Student: The target is the bacterial ribosomal silencing factor RsfS: MNNLDIAKAIGKAAQDKKASRLVIQDLRNRSDICDYQVVCSASSDRQTQAICSSIEEYLKKNLQVRPIAIEGKQTGHWILIDYGSVIVHVFLEEIRDYYALEDLWSDADLVHLED

The starting minibinder is: HIEERAEELLERIEEVREEYTGKFRALKEASEDEEDKEVIDTLIGFFDRKMDYLSDEIEEDPDEVDKVEDKLRVLEALAEEYVEEMEEKVEKER

Predicted structure:
């Protein structure tokens, strides 16, 4: 099981909760801090929290993988889930747009999930 | 000299941690926007835990000094970009 499989599983779990603007970025040639970054959005804090829980449950059940840390889940405005070599961002939509945080790695390669 | 480089890298990790978490905390205190404060708290948590991870990595295997040093440089550059971004947001909201 590799980090790409983990990133794709995260993407699937997020899609199950109707995450919007889901992006998986391959950072192996750009960054030494992680291999992949998954970024997605939701329209409410309840939805961001549901997406986070879906990711946690899916990875625990199907891959026996747990996060090292979760930041921001209590408010649901920006949830950062640290899986070590895979970093997950679940944003409230307006937070993502206002802070434009994923643009800091704008040259990353994209990984496509099933259309 | 691997052990000497590892010890120097541990010191550098702590310097970077203190510099950037200090900058983020100052920005949080200057901010009047609760959303800015929450974003800054997430940044502090992320970078603080990454510094812990790097320290653990080099303590467990000093032979990884080049790899950990490269990771630190990337995190330092990222932290600087986040500080600049948040400085702009906090200034605009005054």
């Amino acid at each position: 099981m590799n980090n790409l499989d983990i990133a794709k599983a995260i993407g699937k779990a997020a899609q199950d909760k109707k995450a919007s603007r889901l992006v998986i970025q391959d950072l192996r040639n750009r960054s030494d801090i992680c291999d992949y970054q998954v970024v997605c959005s939701a329209s409410s804090d309840r939805q961001t929290q549901a997406i986070c829980s879906s990711i946690e449950e899916y990875l625990k059940k199907n891959l026996q993988v747990r996060p090292i840390a979760i930041e921001g889940k209590q408010t649901g405005h920006w949830i950062l889930i640290d899986y070590g070599s895979v970093i997950v961002h679940v944003f409230l939509e307006e937070i993502r747009d206002y802070y434009a945080l994923e643009d800091l790695w704008s040259d990353a390669d994209l990984v496509h999930l099933e259309d | 000299h691997i052990e000497e480089r590892a010890e120097e890298l541990l010191e550098r990790i702590e310097e970077v941690r203190e510099e950037y978490t200090g900058k983020f905390r100052a920005l949080k205190e200057a901010s009047e926007d609760e959303e800015d404060k929450e974003v800054i708290d997430t940044l502090i948590g992320f970078f603080d835990r990454k510094m812990d991870y790097l320290s653990d990595e080099i303590e467990e295997d000093p032979d990884e000094v080049d790899k950990v040093e490269d990771k630190l440089r990337v995190l330092e550059a990222l932290a600087e970009e986040y500080v600049e971004e948040m400085e702009e947001k906090v200034e605009k909201e005054r």

Tutor: Every structure and binding outcome here is a computed prediction, not a measurement.

Student: In the first trial, is the binder mutation E81A a neutral change as far as binding goes?

Tutor: No, it's predicted to be detrimental. Alanine removes a negative charge from the binder's helix 3, but neither version has a reliable placement on the target, so contacts can't explain the loss. The starting sequence remains the working design.

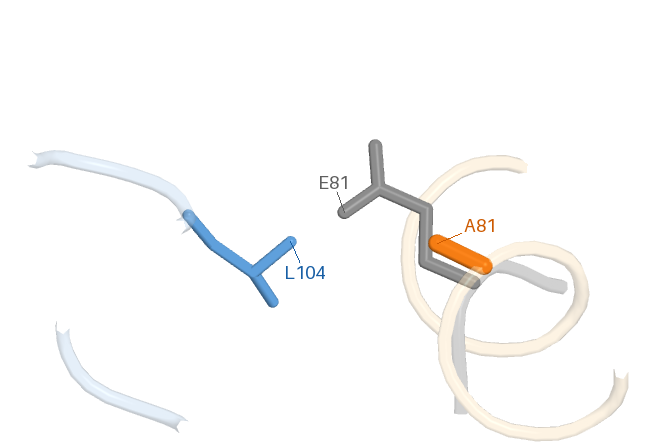
Binder mutation E81A is shown with target L104, the old side chain in gray, the new one in orange and the target in blue. Each close-up shows one of several predicted models, with close polar atoms joined by dashes; a bond that most other predictions lack is treated as absent in the text.

Student: Tell me whether V39A/L75A affects how the binder binds the target.

Tutor: It doesn't appear to in the predictions. Hydrophobic side chains shrink in helices 2 and 3, and the binder still finds no clear way to sit on RsfS. Neither mutation is kept.

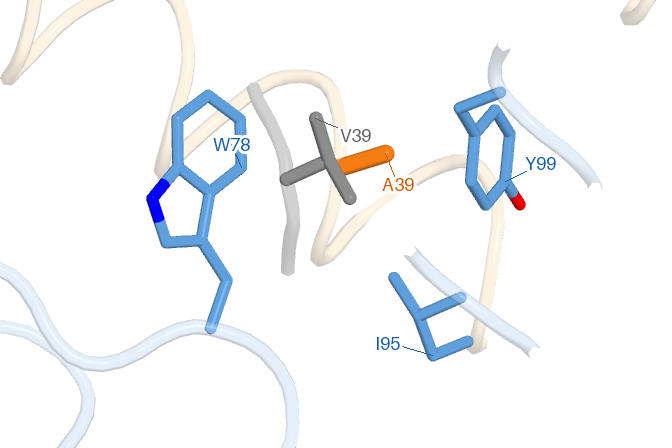
Binder mutation V39A is shown with target W78, I95 and Y99.

Student: Rate V39L/K50N/V74F: helps, hurts, or neutral?

Tutor: Hurts, by prediction. Both valines become bulkier and a positive charge disappears, but without a trustworthy pose there is no structural explanation. The working design is unchanged.

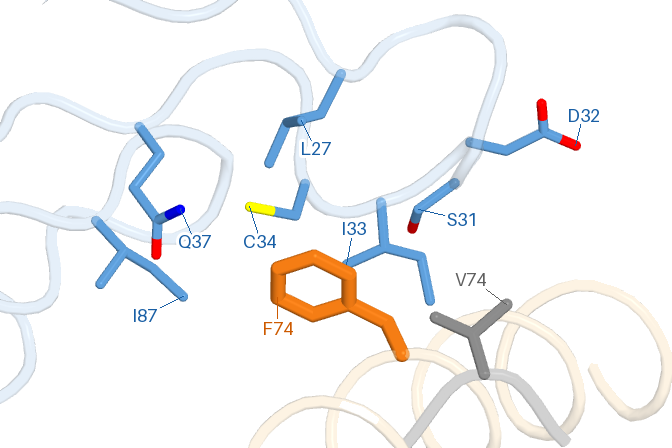
Binder mutation V74F is shown with target residues including S31, D32, I33 and I87.

Student: Describe the change in predicted affinity resulting from T42Q.

Tutor: Predicted affinity rises, and the binder now has a credible pose. In helix 2, Q42 rests against target W78 and hydrogen-bonds to its backbone. Glutamine is longer than threonine, which probably lets it reach that target strand. T42Q enters the working design.

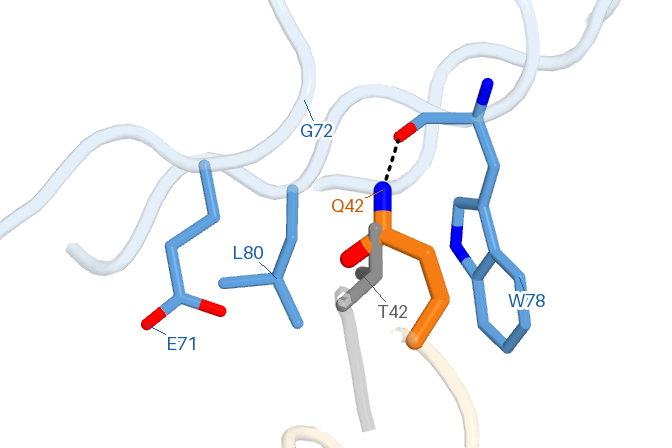
Binder mutation T42Q is shown with target E71, G72, W78 and L80.

Student: Gain, loss or no change from E35V/V39A/V74I?

Tutor: A large predicted loss, and the pose becomes uncertain again. In the working design, binder E35 lies against target I95 and Y99, V39 meets that same tyrosine, and V74 has no consistent partner. Removing E35's charge should ease repulsion from target E94, but shortening both helix 2 side chains may cost too much packing in this pose. No single mutation can be blamed, and all are dropped.

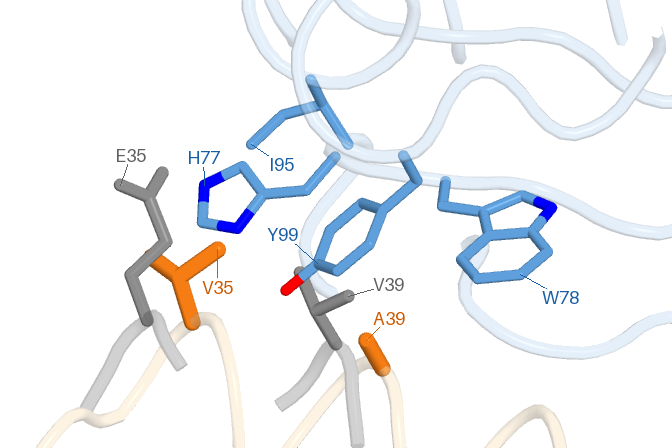
Binder mutations E35V/V39A are shown with target H77, W78, I95 and Y99.

Student: Suppose someone swaps in Q42I/E85L. Would that be an upgrade for binding?

Tutor: Yes, a predicted upgrade. Binder I42 gives up the backbone hydrogen bond but contacts target L80 as well as W78, a hydrophobic patch that plausibly suits isoleucine. In helix 3, L85 grazes target Y99 and L101, where E85 makes no lasting contact.

The pose also shifts: binder V39 reaches target W78, while binder E35 moves away from target E94 and replaces binder E38 as the hydrogen-bond partner of target H77. The credit can't be divided, and both mutations are carried forward.

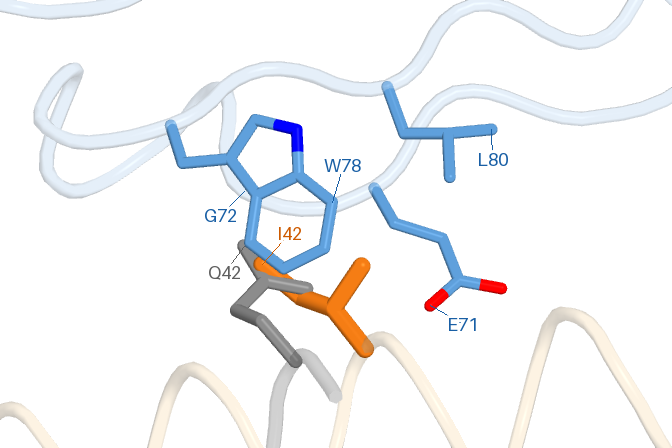
Binder mutation Q42I is shown with target E71, G72, W78 and L80.

Student: Is D36Q/L78V/K89R neutral for binding?

Tutor: No, it's computed to be detrimental. Binder D36 hydrogen-bonds to target Y99 through both backbone and side chain, whereas Q36 only leans on it. Binder E35 also loses its hold on target H77 and Y99. In helix 3, V78 still touches target W105, and R89 preserves lysine's contacts with target Y98 and Y99. That makes D36Q a suspect, though it isn't isolated. The set is discarded.

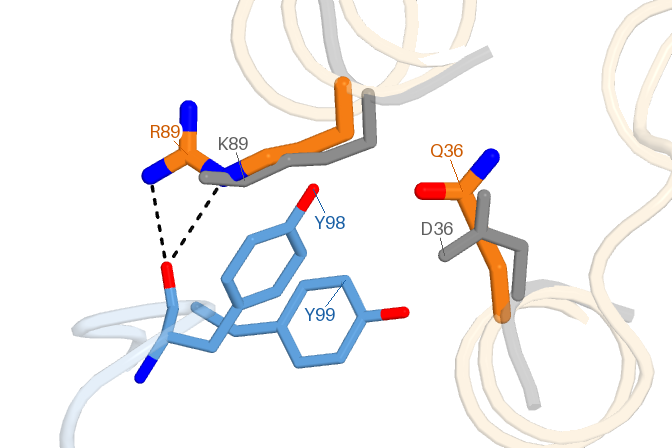
Binder mutations D36Q/K89R are shown with target Y98 and Y99.

Student: Tell me whether E38L affects binding.

Tutor: It seems to: predicted binding weakens sharply. Binder E38, in helix 2, sits against T75 in a target loop and hydrogen-bonds to it. Leucine's side chain can't make that bond, which may be why no dependable pose remains. E38 stays.

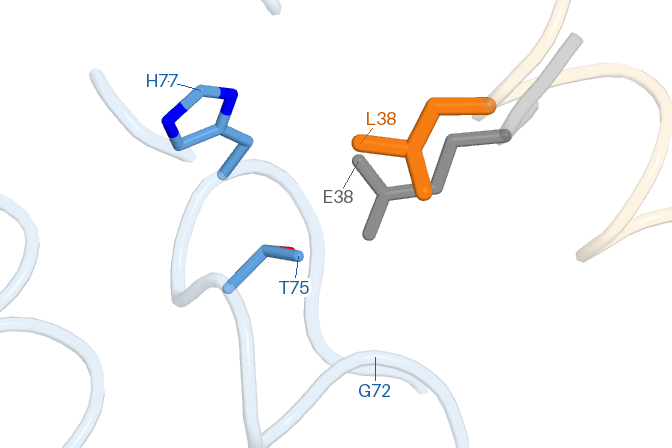
Binder mutation E38L is shown with target G72, T75 and H77.

Student: How would you rate R49S: helps, hurts, or neutral?

Tutor: About neutral, as modelled. Binder R49, in helix 2, forms salt bridges with target E71 and D82 and contacts A69. The short serine only brushes target I68, A69 and D82. However, binder K50 picks up a salt bridge to D82, which may compensate. The working design keeps R49.

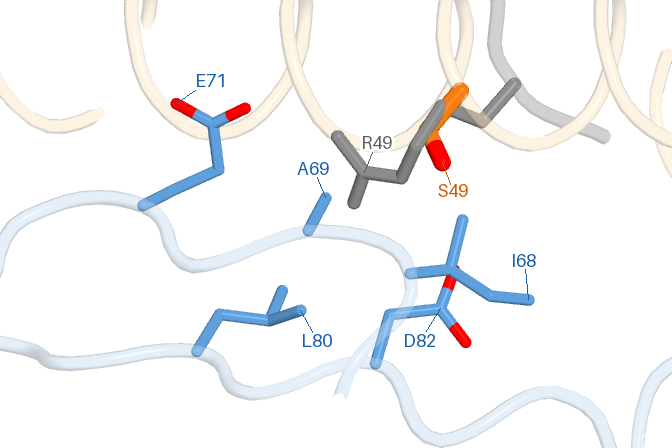
Binder mutation R49S is shown with target I68, A69, E71, L80 and D82.

Student: Describe what E38H does to predicted affinity.

Tutor: Predicted affinity falls steeply, and the binder's placement becomes unreliable. Histidine can form hydrogen bonds, yet like leucine it fails to replace the glutamate facing target T75. Polarity alone seems insufficient, so glutamate's charge, reach or geometry probably matters. E38 is retained.

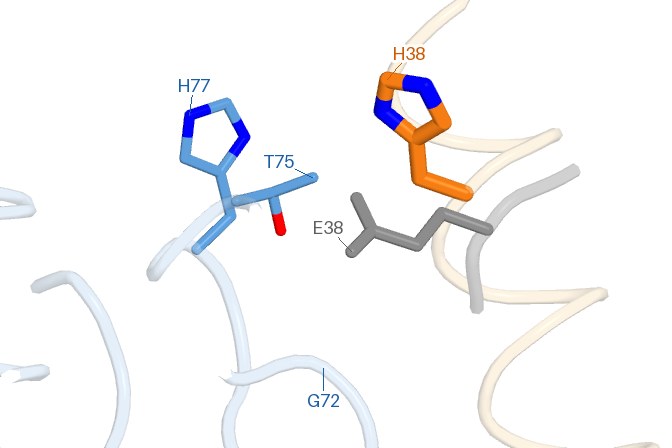
Binder mutation E38H is shown with target G72, T75 and H77.

Student: Gain, loss or no change from F46Y/K50E?

Tutor: A large computed loss, leaving no convincing pose. In the working design's helix 2, F46 nestles against target L80 and I87, while K50 touches target I33 and hydrogen-bonds to the backbone of G84. Tyrosine may push a hydroxyl into a hydrophobic patch, and glutamate may be repelled by target D82. Either could be responsible, and neither is kept.

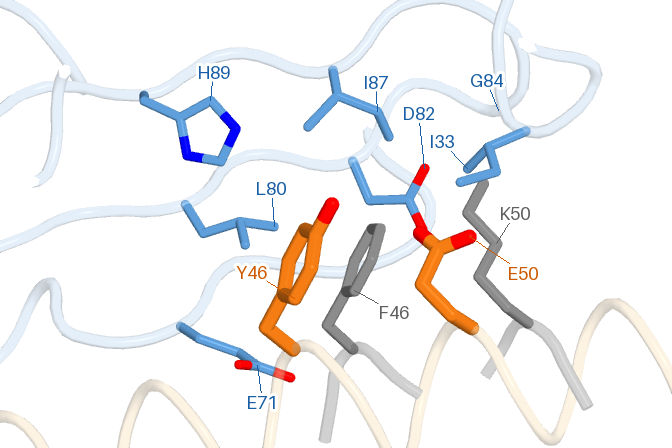
Binder mutations F46Y/K50E are shown with target residues including I33, L80, D82, G84 and I87.

Student: Suppose someone swaps in V39A/D70A. Is that an upgrade?

Tutor: Yes, an upgrade in predicted binding, though the contacts say little about why. Binder A39 meets target W78 and Y99 just as valine does, and position 70, in helix 3, only skims target D32 either way. Binder E35 even loses contact with Y99. Removing a negative charge near D32 might help, but this trial doesn't separate the mutations. Both join the working design.

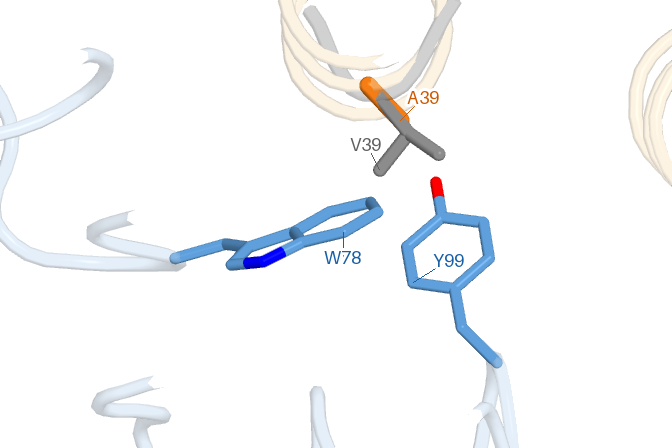
Binder mutation V39A is shown with target W78 and Y99.

Student: Is L43E/F46L a neutral change?

Tutor: No, it's predicted to be strongly detrimental, with no settled pose. Binder L43, in helix 2, lies against target W78, and F46 covers target I33, L80 and I87. Putting a charge beside the tryptophan while replacing the aromatic ring with something smaller probably disrupts this hydrophobic center, although each mutation's share is unknown. Both are dropped.

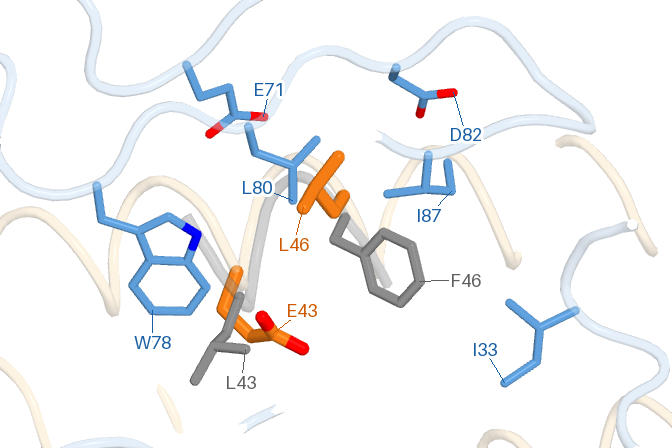
Binder mutations L43E/F46L, laid onto the earlier design's pose, are shown with target residues including I33, W78, L80 and I87.

Student: Tell me whether E35Q/F46N affects binding.

Tutor: It seems to: modelled binding weakens. Binder Q35 keeps glutamate's hydrogen bonds to target H77 and Y99. N46 still touches target L80 and gains a hydrogen bond to D82, but loses phenylalanine's contacts with I33 and I87. Nearby, binder R49 loses its salt bridge to target D82, and binder K50 its bond to target G84. The disturbance around position 46 looks the likelier cause, without being proven. The working design stands.

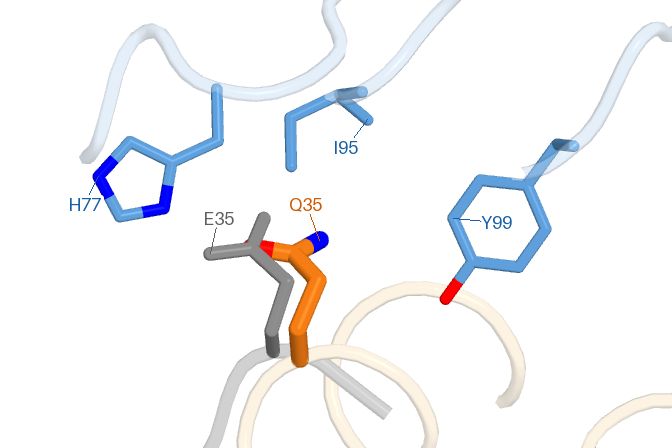
Binder mutation E35Q is shown with target H77, I95 and Y99.

Student: Rate V74S: helps, hurts, or neutral?

Tutor: Helps, according to the prediction. In helix 3, serine keeps valine's contact with target I33 and adds a hydrogen bond to the neighboring D32. A small hydroxyl side chain seems well matched to this acidic loop. Binder I42 also reaches target G72. The gain comes despite binder R49 losing its salt bridges and binder L78 losing contact with target W105. V74S is carried forward.

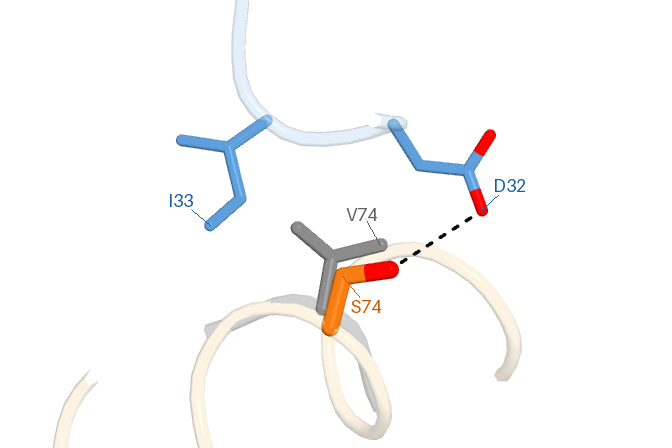
Binder mutation V74S is shown with target D32 and I33, the old binder laid onto the new pose.

Student: Describe the change in predicted affinity from E35I/G45N/Y82R.

Tutor: Predicted affinity rises. In helix 2, G45 hardly reaches target E71, whereas N45 lies against it and offers a hydrogen bond. Binder I35 loses the hydrogen bond to target H77 and the contact with I95, but still touches H77 and keeps its backbone bond to Y99. Binder E38 now bonds to H77, and binder R49 regains its salt bridge with E71.

In helix 3, R82 retains tyrosine's contact with target L101 but not L104. The added polar pairing may outweigh these losses, though no mutation can take sole credit. All enter the working design.

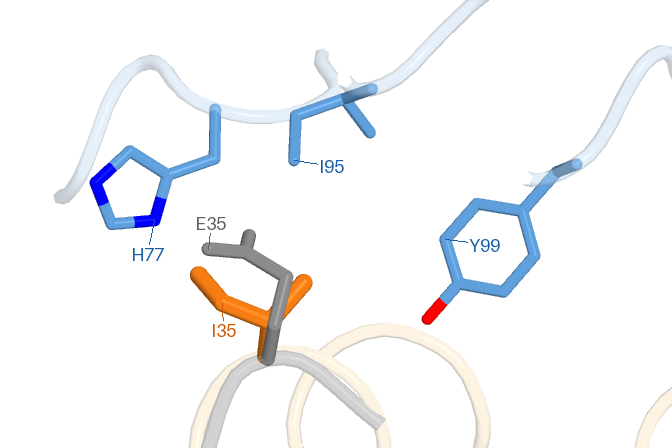
Binder mutation E35I is shown with target H77, I95 and Y99.

Student: Gain, loss or no change from A39R/A70E?

Tutor: A large predicted loss. Binder E70 brings a negative charge close to target D32, which alanine merely grazes. R39 still contacts target W78 and Y99, but its bulk may unsettle the surroundings: binder D36 and K89 lose hydrogen bonds to target Y98, and binder M86 loses contact with Y99. Repulsion and crowding are both plausible, and neither mutation is kept.

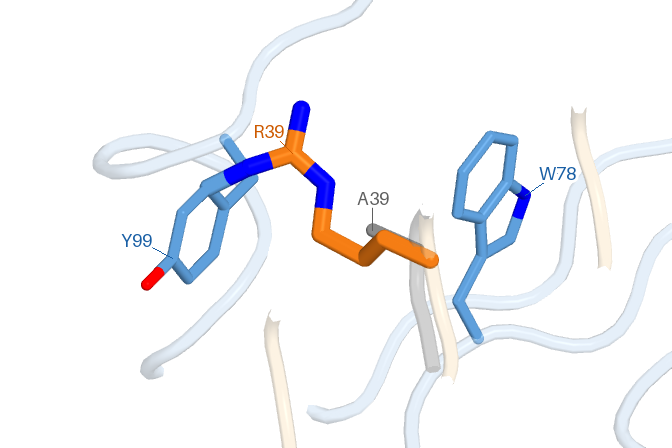
Binder mutation A39R is shown with target W78 and Y99.

Student: Which design comes out best overall?

Tutor: The one carrying E35I/V39A/T42I/G45N/D70A/V74S/Y82R/E85L relative to the start. Its predicted binding is far better, and its interface is modelled with confidence. Its sequence is: HIEERAEELLERIEEVREEYTGKFRALKEASEDEIDKEAIDILINFFDRKMDYLSDEIEEDPDEVDKVEAKLRSLEALAEERVELMEEKVEKER

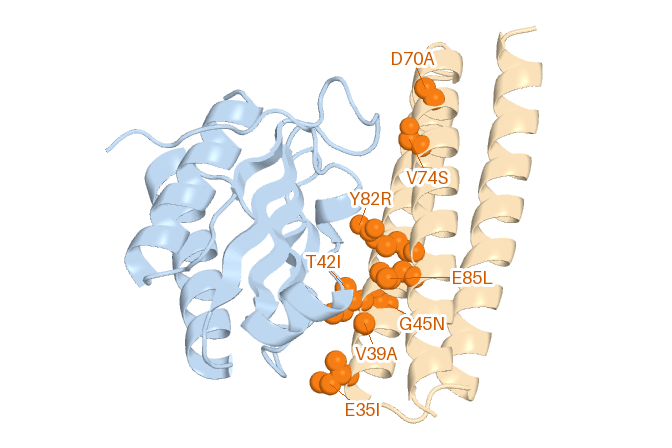
The final complex shows the target in pale blue and the binder in pale orange, with side chains that differ from the start as orange spheres.

Student: So what does this target want from a binder?

Tutor: The predictions favor a hydrophobic center on binder helix 2, with I42, L43 and aromatic F46 covering the target's strand residues W78, L80 and I87, and a small A39 beside W78 and Y99.

Around that center, they favor well-matched polar partners. The clearest evidence, from single mutations, supports glutamate at binder position 38, facing target T75 and H77, and serine at 74, facing target D32. Combined mutations suggest aspartate at 36 for target Y98 and Y99, and asparagine at 45 for target E71. Binder R49 forms salt bridges, yet serine does about as well there. Helix 3 completes the modelled interface, with hydrophobic L75 and L78 against target I33, and the long side chains of M86 and K89 against target Y99.

The predictions disfavor leucine or histidine at binder position 38. Less certainly, since these mutations come in combinations, they also disfavor polar or smaller replacements for F46, a bulky charged residue at 39, and negative charges at 43, 50 or 70, which lie near the target's hydrophobic patch or its own acidic residues.